# Side-chain swaps in a minibinder against a hemin ABC transporter ATP-binding protein

The surface covered by the binder was a stretch of loops and helices in which aromatic and aliphatic side chains lay beside a group of arginines. It belonged to the ATP-binding protein of a hemin ABC transporter from the Bacteroidota/Chlorobiota group. The 84-residue minibinder met it mainly through helix 3, with support from helix 2. All structures and binding outcomes here were computed, and none was measured.

Target sequence: MFRRRCWWRRPPRCARGLFALTSGNGVALLSVDRLSVTLDGHTILRDVGFEVAAGQWVGILGPNGAGKTTLLRAIGGHIPFEGEVRLRGTPIEAMSAQEQARAQAFVRQARSLTFDFAVEEFVLLGRAPQRGWLQPYRESDRERVREALARVELEGFATRSVLSLSGGEMQRVFLAQALVQGADLLLLDEPTAHLDVHYQFSFMEQIRAQAEAGRTVLAVGHDLELAARYADRLLLIADGELRAQGPPASVLTPERIASVFGVRVALDQHPDGTLRIDYLGPVSSSDENRVPG

Starting binder: MKSDFKPPPIAEIEGAALEILKIIPDEVPEHLKEIKKNILSKIDEFLEKVENTDFAKGDADLEQDIYLIGMEAVLLYHRFKAEE

Each mutant was built on, and compared with, the best design so far, called the baseline. Swaps always refer to binder positions.

## Helix 1 and the N-terminal loop

With E12K, the binder was predicted to bind the target about equally well. Glu12, in helix 1, had only grazed the target's His78, and lysine found no steady partner. The charge reversal apparently had little to disturb, and the starting design remained the baseline.

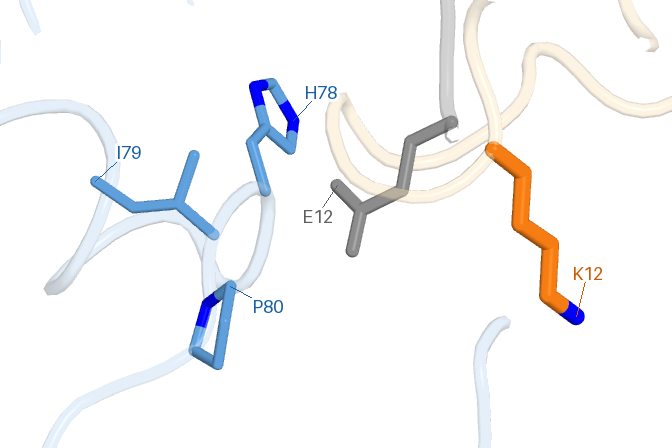
E12K near target His78, Ile79 and Pro80, with the old side chain in gray, the new one in orange and target residues in blue. The close-ups each come from a single predicted structure, whose polar contacts are dashed; some don't hold up in repeat predictions, and the text doesn't count them.

Predicted binding with S3D held, and the swap was not kept. Ser3, in the N-terminal loop, had no steady contact, while aspartate brushed the target's Leu134. The neighbouring Asp4 gained contact with target Gly132 and hydrogen bonds to the backbone of Trp133 and Leu134, without evident benefit.

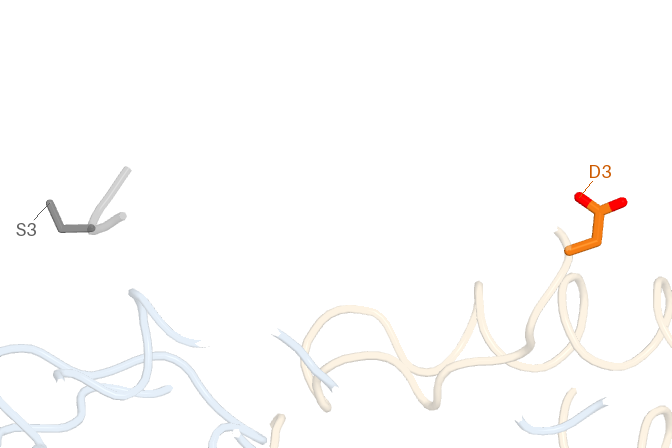
S3D, with the old binder laid onto the new pose and no target residue close enough to draw.

## Helix 3 and the flanking loop

Against the baseline, the pair E63R and L68V likely lost on binding in the models and was dropped. In helix 3, Glu63 had formed salt bridges with target Arg73 and Arg108, and Leu68 had rested against Arg111 and Phe174. Arg63 merely skimmed the target's His78, and Val68 hardly reached Arg111. The pose shifted, bringing new N-terminal contacts but breaking the salt bridge from binder Asp65 to Arg111. Charge repulsion and the shorter side chain could each have contributed.

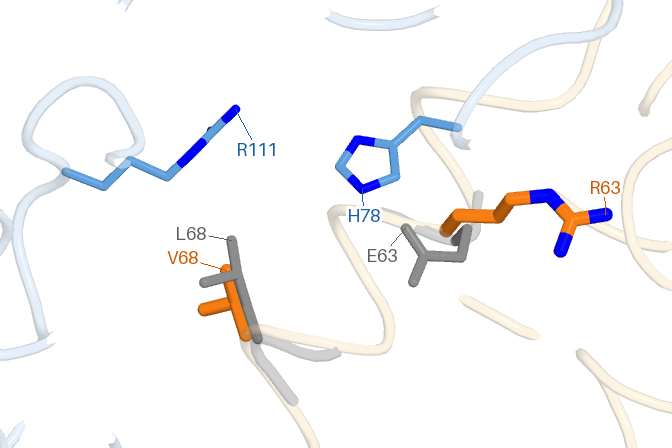
E63R and L68V near target His78 and Arg111, with the old binder laid onto the new pose.

Grafting V74Q and R79W onto the baseline greatly loosened its predicted grip, and neither was kept. Val74 had nestled among target Leu125, Trp133 and Leu134, of which glutamine retained only Trp133. Trp79 lay against target Phe115 and Phe117 and hydrogen-bonded to Glu121, but lacked arginine's salt bridge to Glu121 and its bond to the Asp116 backbone. Binder Asn38 also left Phe115. Lost nonpolar packing and lost charge pairing were both plausible causes.

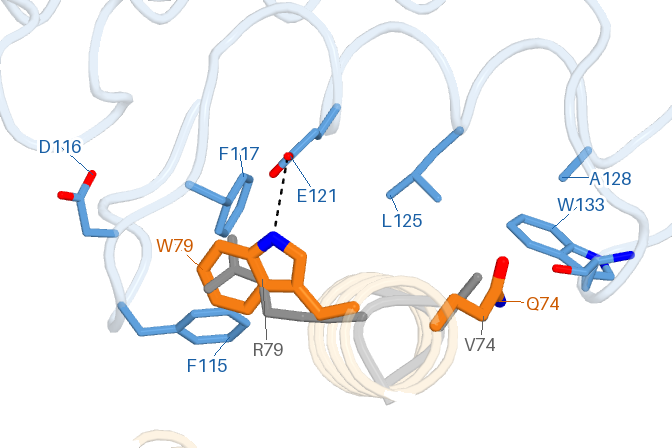
V74Q and R79W among target Phe115, Asp116, Phe117, Glu121, Leu125 and Trp133.

In terms of predicted binding, S3R was neither a gain nor a loss, so the baseline stood. Arginine made glancing contact with target Leu134 and Gln135, where serine had no steady partner. This loop position seemed indifferent to either charge.

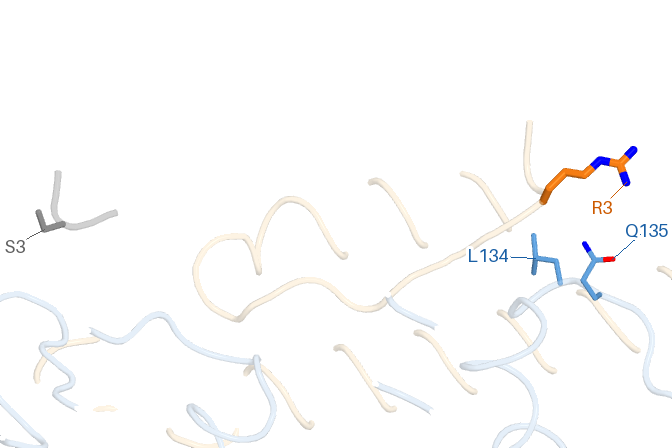
S3R near target Leu134 and Gln135, with the old binder laid onto the new pose.

## The arginine patch and the nonpolar centre

After Q64Y, the modelled binder held the target more tightly, and this mutant became the baseline. Like glutamine, Tyr64 in helix 3 lay against target Arg108 and Arg111 and hydrogen-bonded to the Gln109 backbone, while binder Tyr67 lost contact with Arg108. Aromatic rings can stack well with arginine, but the unchanged partners of position 64 left the gain unexplained.

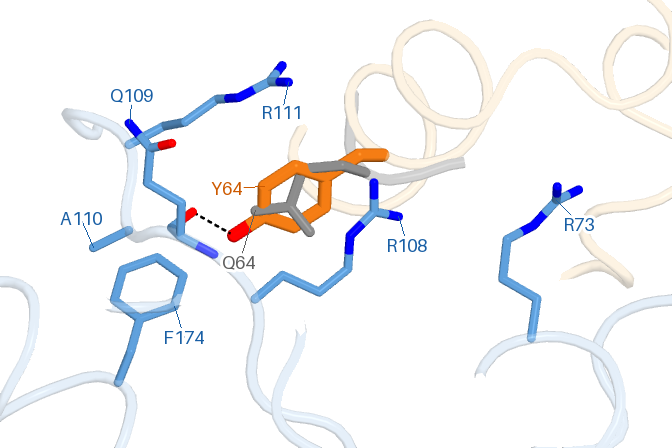
Q64Y beside target Arg108, Gln109 and Arg111.

With M71W and H78L, the binder was expected to bind worse, and the pair was discarded. In a shifted pose, Trp71 kept methionine's contacts with target Phe122 and Leu125 and added Trp133, Phe174 and Gln177. Leu78 stayed against target Leu134 and Tyr137 but could not make histidine's hydrogen bonds to Tyr137 and the Trp133 backbone. Those missing bonds, or crowding by tryptophan, may have outweighed the added contact.

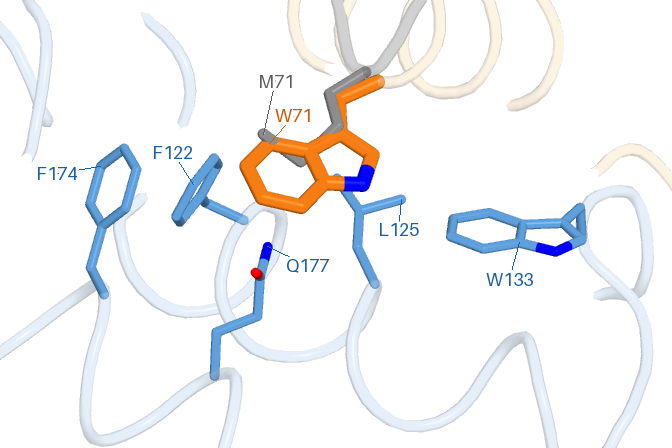
M71W among target Phe122, Leu125, Trp133, Phe174 and Gln177.

Computed binding with E72A and V74S worsened, leaving the baseline unchanged. Ala72 still touched target Phe115 but lost glutamate's hydrogen bonds to Thr114. Ser74 traded valine's nonpolar contacts for a hydrogen bond to the target's Trp133 backbone. As the pose moved, binder Lys42 released Thr114 and Ile35 slid from Phe115 to Phe117. Either smaller side chain could have been responsible.

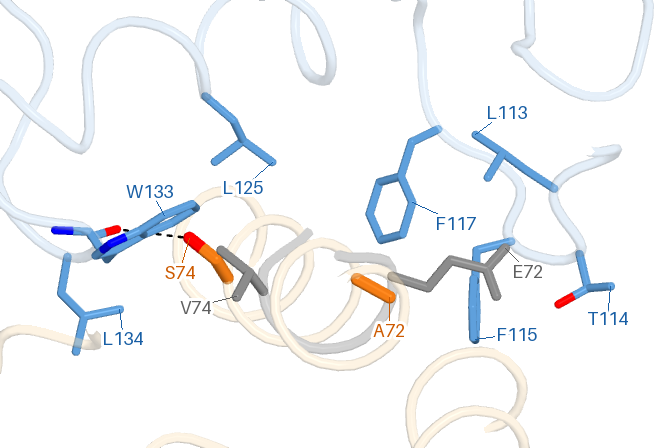
E72A and V74S near target Thr114, Phe115, Leu125, Trp133 and Leu134.

The mutant carrying G58W and Y64K was predicted to lose to the baseline and was set aside. Loop position 58 had no steady contact as glycine or tryptophan. Lys64 gave up tyrosine's packing and hydrogen bond, only brushing target Arg73, Gln109 and Arg111. The pose shifted, and binder Asp61 lost its salt bridge to Arg111. Repulsion between lysine and the arginines was a reasonable explanation, although replacing the flexible glycine may also have mattered.

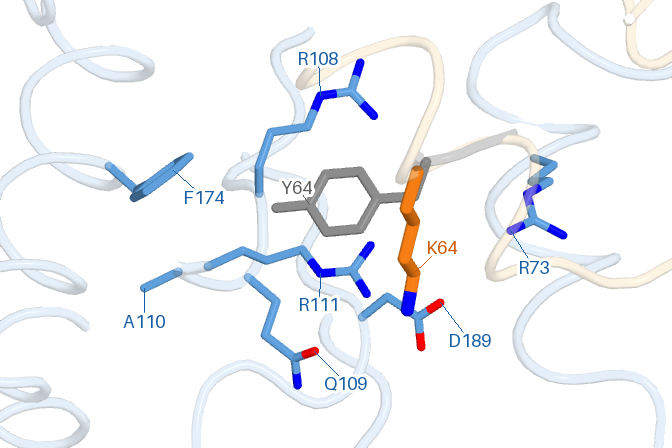
Y64K near target Arg73, Arg108, Gln109 and Arg111.

## Helix 2 and the loop before helix 3

Grafting I35Y onto the baseline left its predicted grip about the same, and isoleucine was retained. Ile35, in helix 2, had leaned on target Phe115, and tyrosine also reached Phe117 in a shifted pose. Extra aromatic contact at this edge apparently added little.

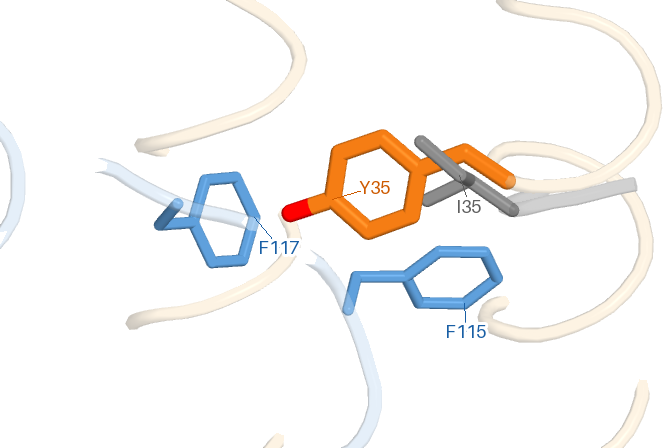
I35Y beside target Phe115 and Phe117.

For predicted binding, the loop swaps F55Y and K57D were neither a step forward nor a step back, and were not adopted. Tyr55 lost phenylalanine's contact with target Asp40, while Asp57 grazed Leu39 where lysine had no steady partner. The pose shifted and binder Ala60 met target Arg73. These small changes may have been unimportant or may have cancelled.

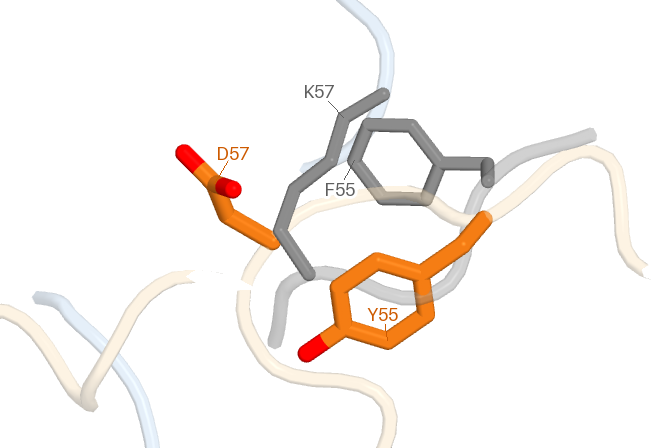
F55Y and K57D, with the old binder laid onto the new pose and no target residue close enough to draw.

## Polar contacts along helix 3 and its surroundings

After H78M, the modelled binder held on more loosely, so histidine stayed. Methionine kept only the contact with target Leu134, losing Tyr137 and the hydrogen bond to the Trp133 backbone, and the pose moved. Together with the Leu78 mutant, this single swap suggested that the site favored a hydrogen-bonding side chain over a purely nonpolar one.

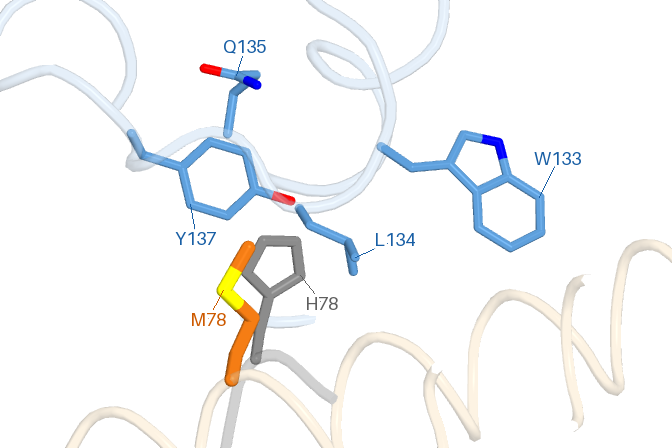
H78M near target Trp133, Leu134 and Tyr137.

With G58S and E72D, the binder was predicted to bind worse, and the baseline was kept. Ser58, like glycine, had no steady contact. Asp72 preserved the charge and the contact with target Phe115 but, like alanine, lost the hydrogen bonds to Thr114. In the shifted pose, binder Tyr67 regained Arg108, while Leu68 left Phe174 and Val74 left Leu134. Glutamate's reach probably mattered, though neither swap was tested alone.

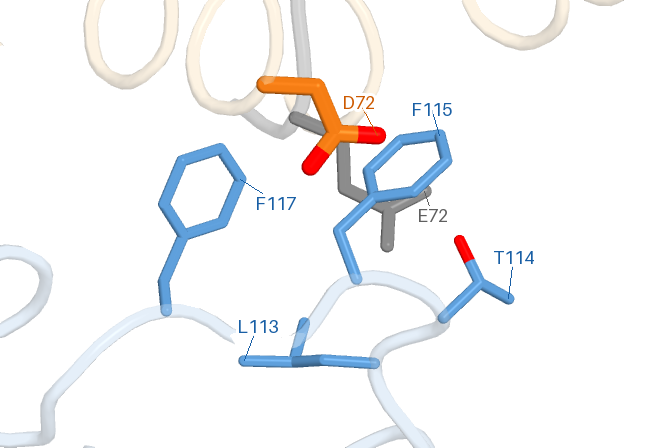
E72D beside target Leu113, Thr114, Phe115 and Phe117.

Expected binding with S3T and Y77F held, and neither was carried forward. Unlike serine, Thr3 settled against target Gly132, and Phe77 in helix 3 touched Leu134 just as tyrosine had. Binder Pro7 and Ala56 picked up target His78 and Asp40, respectively. The hydroxyl of Tyr77 appeared dispensable.

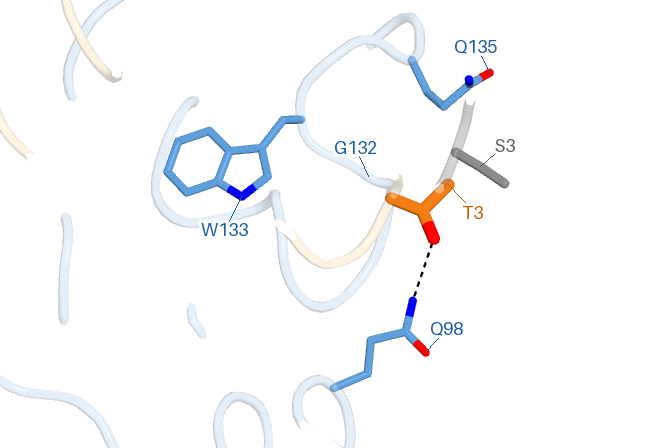
S3T near target Gly132, Trp133 and Gln135.

Against the baseline, the pair A56V and M71Q was a predicted win and became the new baseline. Val56 lightly touched target Asp40, where alanine had no steady contact. Gln71 gave up methionine's contact with target Phe122, kept Leu125, and gained Trp133 and a hydrogen bond to Gln177. Binder Ala60 also met Arg73. An amide may have suited this partly polar pocket, but its effect could not be separated from that of Val56.

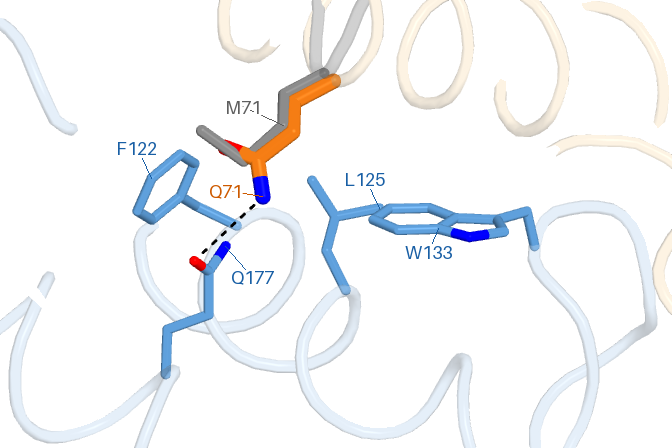
M71Q among target Phe122, Leu125, Trp133 and Gln177.

Grafting N38Q and Y64Q onto that baseline improved its predicted grip, and both were kept. In helix 2, the longer Gln38 reached target Phe115, with which asparagine no longer had steady contact. The restored Gln64 kept tyrosine's contacts, lay against Gln109 and added a hydrogen bond to Arg111. The pose shifted, placing binder Phe5 against target His78, Ile79 and Pro80, while Ile23, Ile35 and Phe55 lost Leu134, Phe115 and Asp40, respectively. Because tyrosine had earlier outperformed glutamine, the gain may have come from Gln38 or from the altered surroundings of position 64.

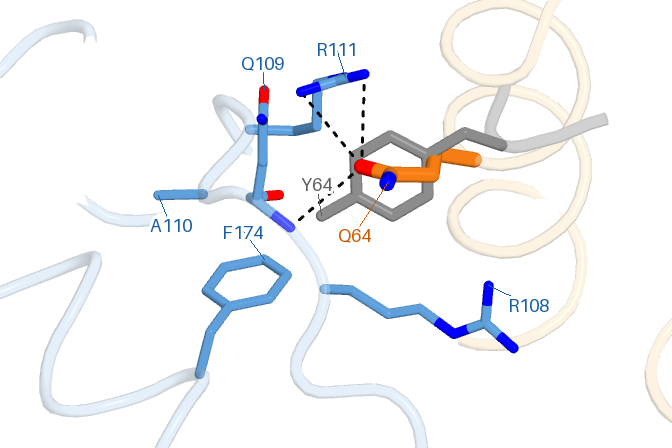
Y64Q beside target Arg108, Gln109 and Arg111.

## The whole interface

This last mutant was the best overall. It differed from the start by N38Q, A56V and M71Q, and was predicted to bind far better, with a confidently modelled interface.

Final binder: MKSDFKPPPIAEIEGAALEILKIIPDEVPEHLKEIKKQILSKIDEFLEKVENTDFVKGDADLEQDIYLIGQEAVLLYHRFKAEE

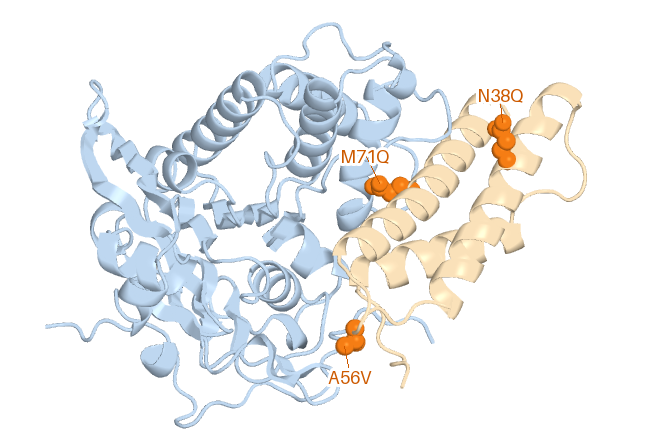
The final complex, with the target in pale blue, the binder in pale orange and side chains that differ from the start as orange spheres.

The predictions favored a binder anchored by helix 3. At one end, acidic Asp61, Glu63 and Asp65 paired with target Arg73 and Arg111, and position 64 accepted glutamine or tyrosine, each bonding to the Gln109 backbone. In the middle, nonpolar Leu68, Val74 and Leu75 covered the patch around target Phe122 and Leu125, while Gln71 offered an amide to Gln177 and Glu72 reached Thr114. At the other end, the binder's His78 bonded to the Trp133 backbone and Arg79 paired with Glu121. From helix 2, Gln38 and Lys42 covered target Phe115.

The models argued against positive charge at 63 or 64, shorter side chains at 68 or 72, polar ones at 74, nonpolar ones at 78 and loss of the charge at 79. Of these, only position 78 was tested alone. The swaps tried at 3, 12, 35, 55, 57 and 77 made little predicted difference, and added contacts did not by themselves ensure better predicted binding.